Editing a nanobody against a PPOX class F420-dependent oxidoreductase

The target is a PPOX class F420-dependent oxidoreductase from Nitrososphaerota, possibly a single domain of the full protein.

Target sequence: MNLNLFNKILDSKTINLTTYRKSGDAVHTPVWVVTDGTLGYVSTSKSAGKVKRIKNNHNAIIAPCTNSGKITGGKIEIKAEVMELSHTDYKIIDKKFKTKYNLLYIIMKFFRQTGSYGKSEIIMLKEK

The site combines a helical stretch near the target's C-terminus with neighbouring strands and loops. The binder is a 124-residue nanobody (VHH).

Starting sequence: QVQLQESGGGLVQAGGSLRLSCAASGRTSSLDIMGWFRQAPGKEREFVAAVRLSGGSTYYADSVKGRFTISRDNAKNTVFLQMNSLKPEDTAVYYCAGFTVRFVGDVLDEVTYWGKGTQVTVSS

A model of the two together, with the target as the first chain:
């Protein structure tokens, strides 16, 4: 199987998503990610910071990382966009998260009950 | 640093009921969620039910909804699984599980504790 670095990173359990403030300062955030084979999708329930940063600057870096954010492999520059999804698109992405993270996804949803269900932001990750 | 002890397993006829208990000891203040899993012969361990120790919210596998009820002792570190309308398909070793949950950004970093398991056998 000849997977490129982008797809290899998206198969990781946790990735470091680097986004930029207007000042140019980098902000590193560990995130969970799923893929449809072409694009990456990150679900965030309340991170106004990364959503705002991506709306202002679509340039980002991804790399595999530990759950604490420590990078464990090669980085790649990518484009990130904040998307609003239809109800159908959301269900497809949610199922991918359930498949990839199974028990951990159940725990995550269970622990983060407050208001999160209807208002997720999806960040789409694309190769440059 | 957390020990989990199940009790209440046994042999029961189909249609009957059993109540499982799980007592947690040790550094139990770190636990956020307790729950039950089961493993039937030749099958993978599967989720049954869980309860959030803060607030008491519950979650159930589809195969047990309406038949099983998870609850907790408010004094603290014991959870119960009331199993009604038991079927032969419910025959399994039932494991108590405890989870310490931390979020780092949008990801979950968790520690899982398992009990030794208790056998439930449902005869037809």
């Amino acid at each position: 199987m000849n997977l490129n670095l982008f797809n290899k990173i998206l198969d990781s359990k946790t990735i470091n998503l680097t986004t930029y403030r207007k000042s140019g300062d980098a902000v590193h955030t560990p995130v969970w990610v799923v893929t449809d084979g072409t694009l990456g999708y990150v679900s965030t329930s309340k991170s106004a910071g990364k959503v705002k940063r991506i709306k202002n600057n679509h340039n980002a870096i991804i790399a595999p990382c530990t759950n604490s954010g420590k990078i464990t492999g090669g980085k790649i520059e990518i484009k990130a966009e904040v998307m609003e999804l239809s109800h159908t698109d959301y269900k497809i992405i949610d199922k991918k998260f359930k498949t990839k993270y199974n028990l951990l996804y159940i725990i995550m949803k269970f622990f983060r009950q407050t208001g999160s269900y209807g208002k997720s932001e999806i960040i789409m990750l694309k190769e440059k | 640093q957390v020990q989990l002890q199940e009790s209440g397993g046994g042999l029961v006829q189909a249609g009957g009921s059993l109540r499982l208990s799980c007592a947690a000891s040790g550094r139990t203040s770190s636990l956020d969620i307790m729950g039950w899993f089961r493993q039937a012969p030749g099958k993978e361990r599967e989720f049954v039910a869980a309860v959030r120790l803060s607030g008491g919210s519950t979650y159930y596998a589809d195969s047990v909804k309406g038949r099983f009820t998870i609850s907790r002792d408010n004094a603290k570190n014991t959870v119960f699984l009331q199993m009604n309308s038991l079927k032969p398909e419910d025959t399994a070793v039932y494991y108590c599980a405890g989870f310490t949950v931390r979020f780092v950004g949008d990801v979950l970093d968790e520690v899982t504790y398992w009990g030794k398991g208790t056998q439930v056998t449902v005869s037809s």

Residues are numbered sequentially along each chain, not by an antibody scheme. Nothing here is measured: every structure is predicted, and every effect is judged by a computed score for the interface. Each round edits the parent, the best design so far, beginning with a nanobody that the prediction cannot place on the target with confidence.

Round 1. V51Y, in CDR2, ranks about level with the parent. Neither the valine nor the tyrosine version settles into a reliable pose, so there are no contacts to compare. The edit is not kept.

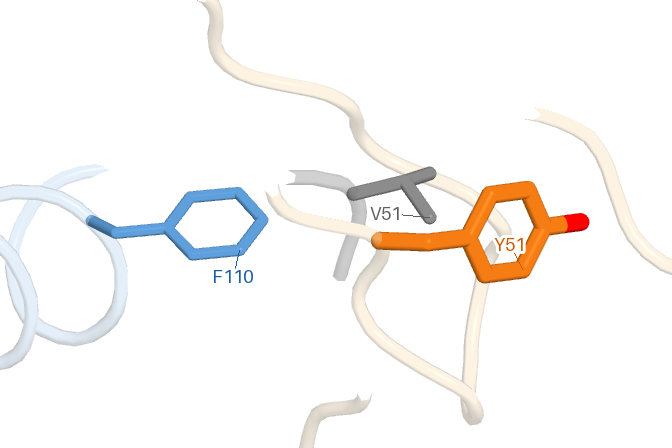
V51Y beside target F110, with the old side chain in gray, the new one in orange and target residues in blue. In every panel, a dashed line is a polar contact in that particular model; only those that persist from model to model count as bonds in the text.

Round 2. With A50M, also in CDR2, predicted affinity is higher. The alanine version has no dependable pose, whereas the new methionine rests against target F110. A long, flexible, nonpolar side chain suits an aromatic ring, and its extra reach plausibly gives the nanobody a foothold on the helix. This design becomes the parent.

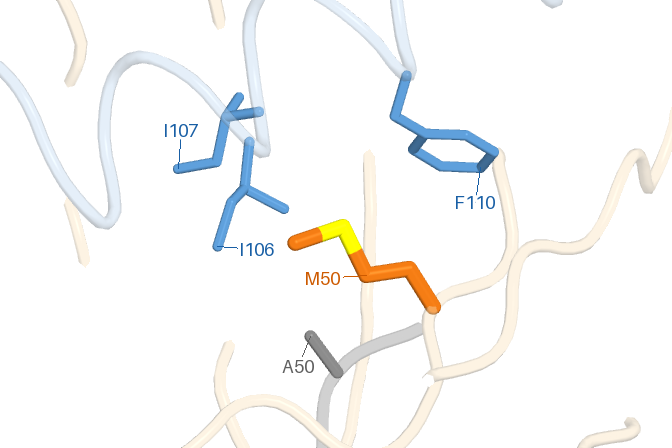
A50M with target I106, I107 and F110.

Round 3. G105L, in CDR3, leaves the score essentially unchanged. The glycine makes no consistent contact, while the leucine lies against target T29 and P30. Elsewhere, binder M50 reaches target I106, binder Y59 reaches target Q113, and binder L108 reaches target M108. Added contacts evidently need not mean a better design, and the parent stays.

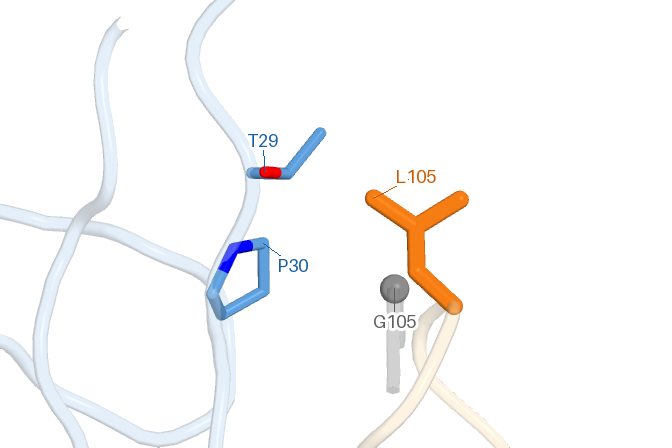
G105L with target T29 and P30.

Round 4. The CDR3 edit E110L is superior by the score. The glutamate leans on target L104, and the leucine touches both L104 and I107. Binder M50 extends to target I106 and I107, and binder L108 shifts from target L104 to M108, though binder R52 loses a hydrogen bond to target T114. The likely benefit is that a hydrophobic side chain replaces a charged one against a greasy helical face. E110L is carried forward.

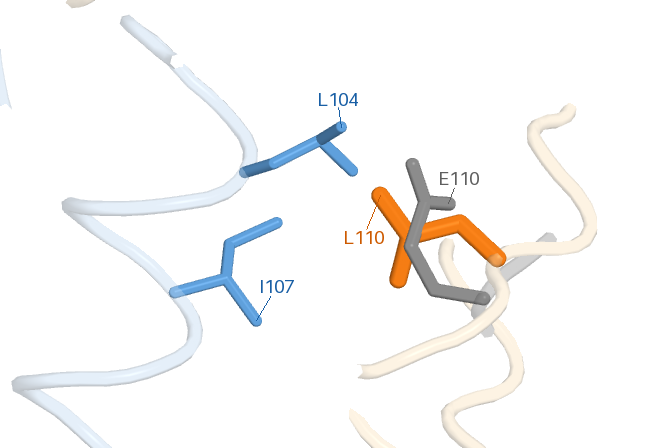
E110L with target L104 and I107.

Round 5. V51F makes no real difference to the ranking. Like the valine, the phenylalanine only grazes target F110, although binder L108 gains contact with target L104 and binder L110 with target L103. Position 51 seems too peripheral for an aromatic ring to help, and valine remains.

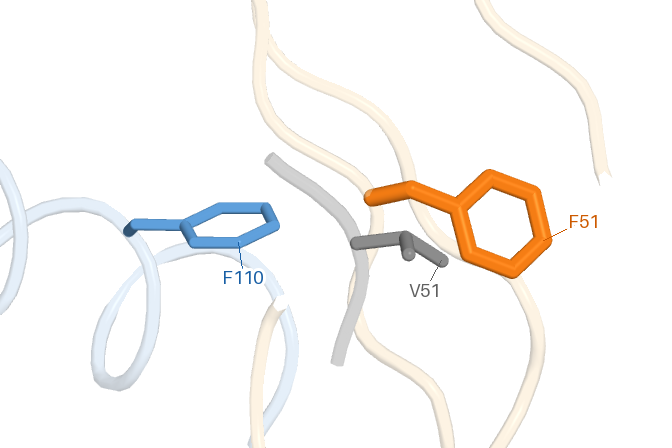
V51F with target F110.

Round 6. S57P/G105I, spanning CDR2 and CDR3, is predicted to bind about as tightly as the parent. The proline sits against target F110, which the serine merely brushes. The isoleucine meets target T29 and P30, but the glycine's backbone hydrogen bond to target R112 disappears. Binder D106 also loses its contact with target T44 and its salt bridge to R112. Nonpolar gains may offset polar losses, and neither edit is retained.

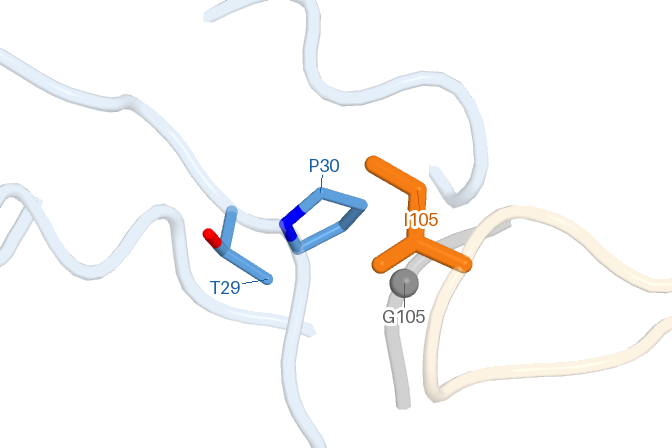
G105I with target T29 and P30.

Round 7. Predicted affinity is lower with I33E, in CDR1. The isoleucine lies against target F110 and F111, but the glutamate keeps only F110. Binder M50 also slips off target I106, while binder L108 picks up target L104. A carboxylate is costly to strip of water, and these phenylalanines offer it no good partner, which probably explains the drop. The parent is unchanged.

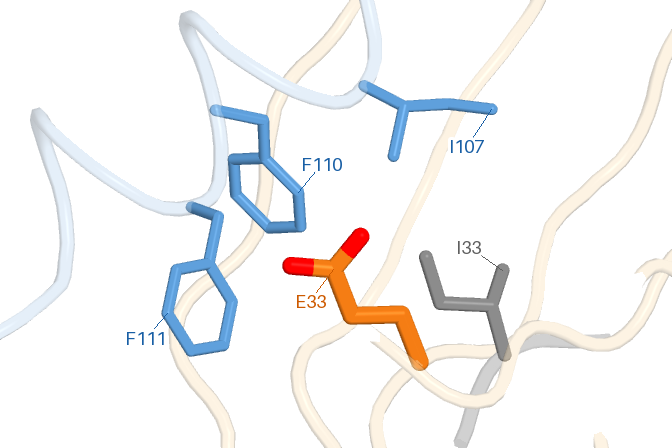
I33E with target I107, F110 and F111.

Round 8. F103Y/V107H, both in CDR3, ranks worse. Binder F103 contacts target M108, F111 and R112, whereas the tyrosine contacts F111 and Y117. Binder V107 nestles among target P30, V31, W32 and N67; the histidine trades V31 for T14 and hydrogen-bonds to the N67 backbone. Binder R52 and S57 gain contact with target T114, but binder D106 loses its salt bridge to target R112. The larger, more polar residues may unsettle the loop, though their effects cannot be separated. Both are discarded.

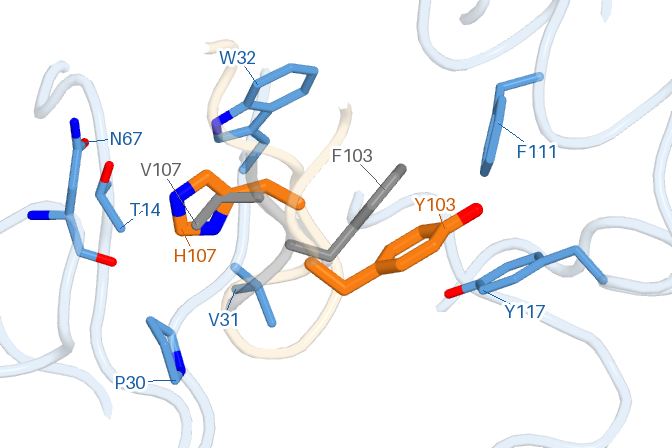
V107H and F103Y with target T14, P30, V31, W32, N67, F111 and Y117.

Round 9. F103L/V104S, in CDR3, scores much like the parent. The leucine gives up the phenylalanine's contacts with target M108 and R112 and only skims F111. The serine exchanges the valine's contacts with target P30 and S68 for a hydrogen bond to the backbone of target N67. Either the changes cancel or neither matters much, and the parent stands.

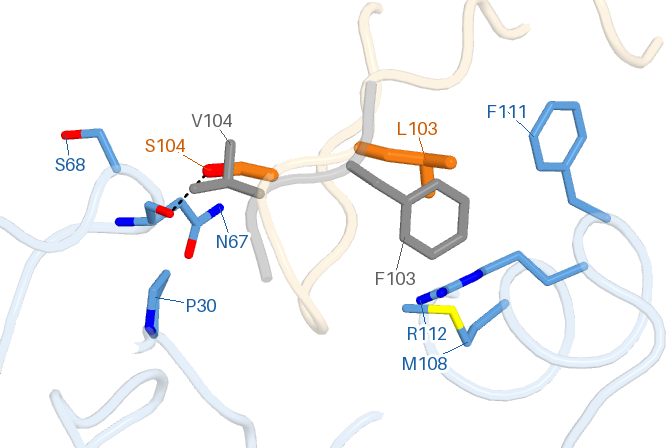
V104S and F103L with target P30, N67, S68, M108, F111 and R112.

Round 10. M50A/R52L, in CDR2, is predicted to bind far more weakly. The methionine spans target I106, I107 and F110, while the alanine holds no lasting contact. The arginine lies along target F110 and F111, and the leucine swaps F111 for T114. Losing the methionine's reach fits round 2, but losing the arginine, which can stack on aromatic rings, may also contribute. The pair is rejected.

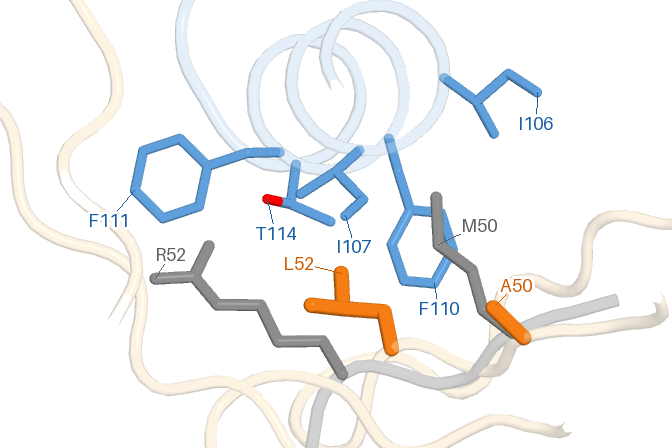
R52L and M50A with target I106, I107, F110, F111 and T114.

Round 11. F103R/V104N, in CDR3, ranks better. The arginine keeps the phenylalanine's contacts with target M108 and F111, though not R112. The asparagine leaves target P30 and S68 and hydrogen-bonds to the N67 backbone. Binder L108 gains target L104, and binder L110 gains target L103. Serine makes the same bond in round 9 with no net gain, so the pairing may matter: arginine's long side chain preserves packing that leucine loses there. Neither edit can take sole credit, and both enter the parent.

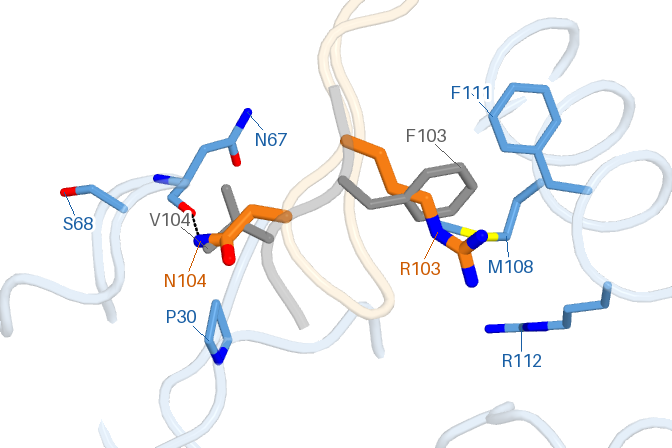
F103R and V104N with target P30, N67, S68, M108, F111 and R112.

Round 12. V107T, in CDR3, is inferior by the score. The threonine retains the valine's contacts with target P30, V31 and W32, but hydrogen-bonds to the N67 backbone instead of packing against that residue. Binder L110 loses target L103. Since threonine and valine are similar in shape, the result suggests that this niche prefers a methyl to a hydroxyl, consistent with the polar histidine in round 8. Valine stays.

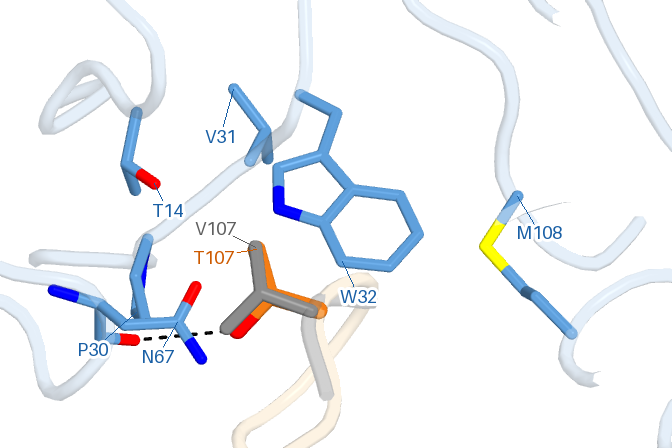
V107T with target T14, P30, V31, W32, N67 and M108.

Round 13. For M50A/R103L, in CDR2 and CDR3, predicted affinity is lower. The alanine touches target F110 but lacks the methionine's contacts with I106 and I107. The leucine meets target M108 and F111, just as the arginine does. The contacts point toward position 50, although a cost from losing the arginine cannot be excluded. Neither edit is adopted.

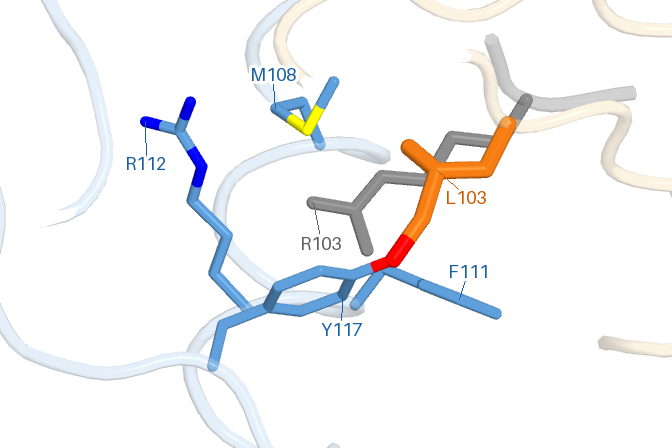
R103L with target M108, F111, R112 and Y117.

Round 14. I33V/G55S, in CDR1 and CDR2, is predicted to bind more tightly. The valine keeps the isoleucine's contacts with target F110 and F111 and gives up I107. Neither glycine nor serine at position 55 engages the target consistently. The contacts do not explain this gain or show which edit causes it. Both are carried forward.

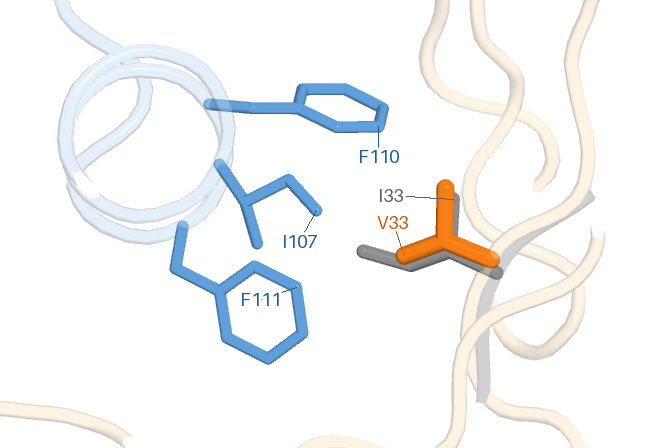
I33V with target I107, F110 and F111.

Round 15. L110V, in CDR3, ranks far worse. The leucine covers target L103, L104 and I107, but the shorter valine misses L103. Binder L108 also loses target L104, while gaining a backbone hydrogen bond to target N67. Being nonpolar is apparently not enough here; leucine's length and shape seem to matter too. Leucine is retained.

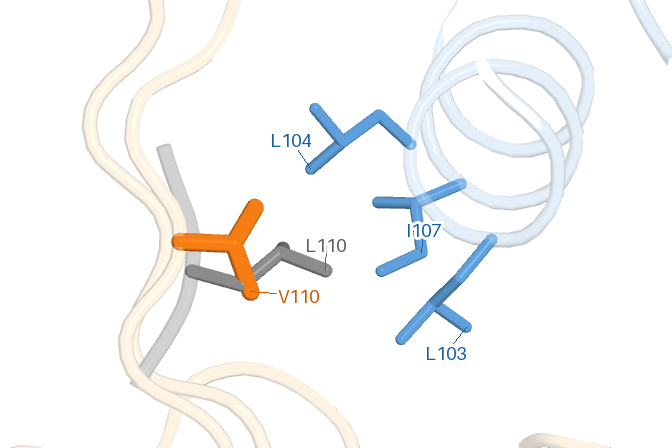
L110V with target L103, L104 and I107.

Round 16. S57E/T58I, in CDR2, is inferior by the score. Old and new residues alike rest on target F110 at position 57 and scarcely reach it at 58, while binder framework residue F47 loses target I106. A negative charge beside the ring may be unfavourable, as in round 7, but the contacts give little explanation and the edits are not separated. The parent stays.

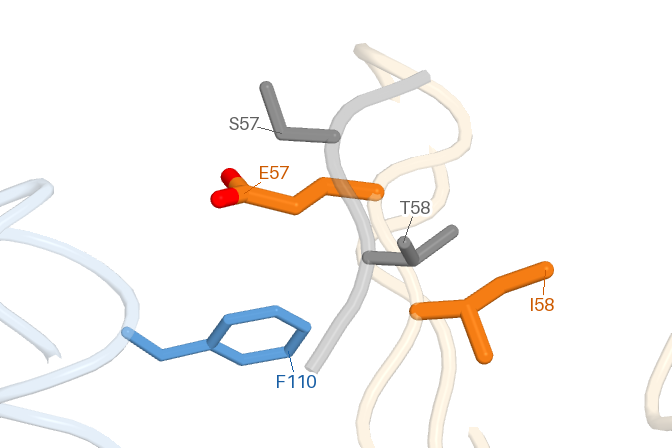
S57E and T58I with target F110.

The best design is the one from round 14, carrying I33V/A50M/G55S/F103R/V104N/E110L. It ranks far better than the start and has a confidently predicted interface.

Final sequence: QVQLQESGGGLVQAGGSLRLSCAASGRTSSLDVMGWFRQAPGKEREFVAMVRLSSGSTYYADSVKGRFTISRDNAKNTVFLQMNSLKPEDTAVYYCAGFTVRRNGDVLDLVTYWGKGTQVTVSS

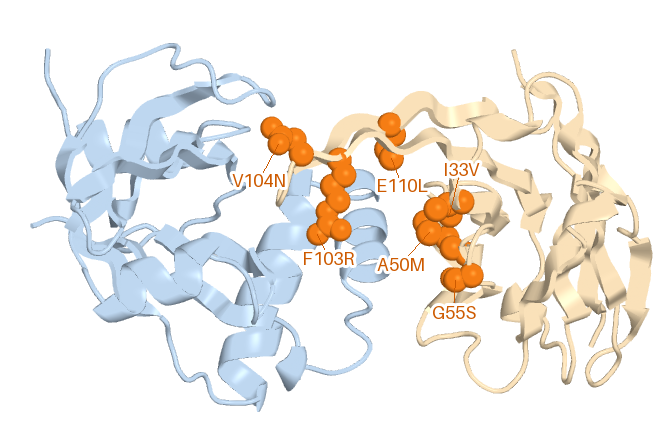
The whole final complex, with the target in pale blue, the binder in pale orange and side chains that differ from the start as orange spheres.

The predictions favor, above all, close nonpolar coverage of the target's helical face at L103, L104, I106, I107, M108, F110 and F111. On the binder, that means a long methionine at 50, leucine at 110 and a small branched hydrophobe at 33. Binder R52 and R103 lie against the target's phenylalanines, the latter despite the like charge of nearby target R112. Binder F37, F47, Y59, F99, V101 and L108 complete this surface, though no round tests them.

On the strands and loops, the predictions favor valine at binder 107, against target P30, V31 and W32, with polar residues around it. Binder N104 and D109 hydrogen-bond to target N67, and binder D106 hydrogen-bonds to target T44 and forms salt bridges with K50 and R112. They disfavor acidic residues at binder 33 and 110 and possibly 57, polar residues at 107, and shorter side chains at 50 and 110. Extra bulk at binder 51 or 105 brings no predicted gain.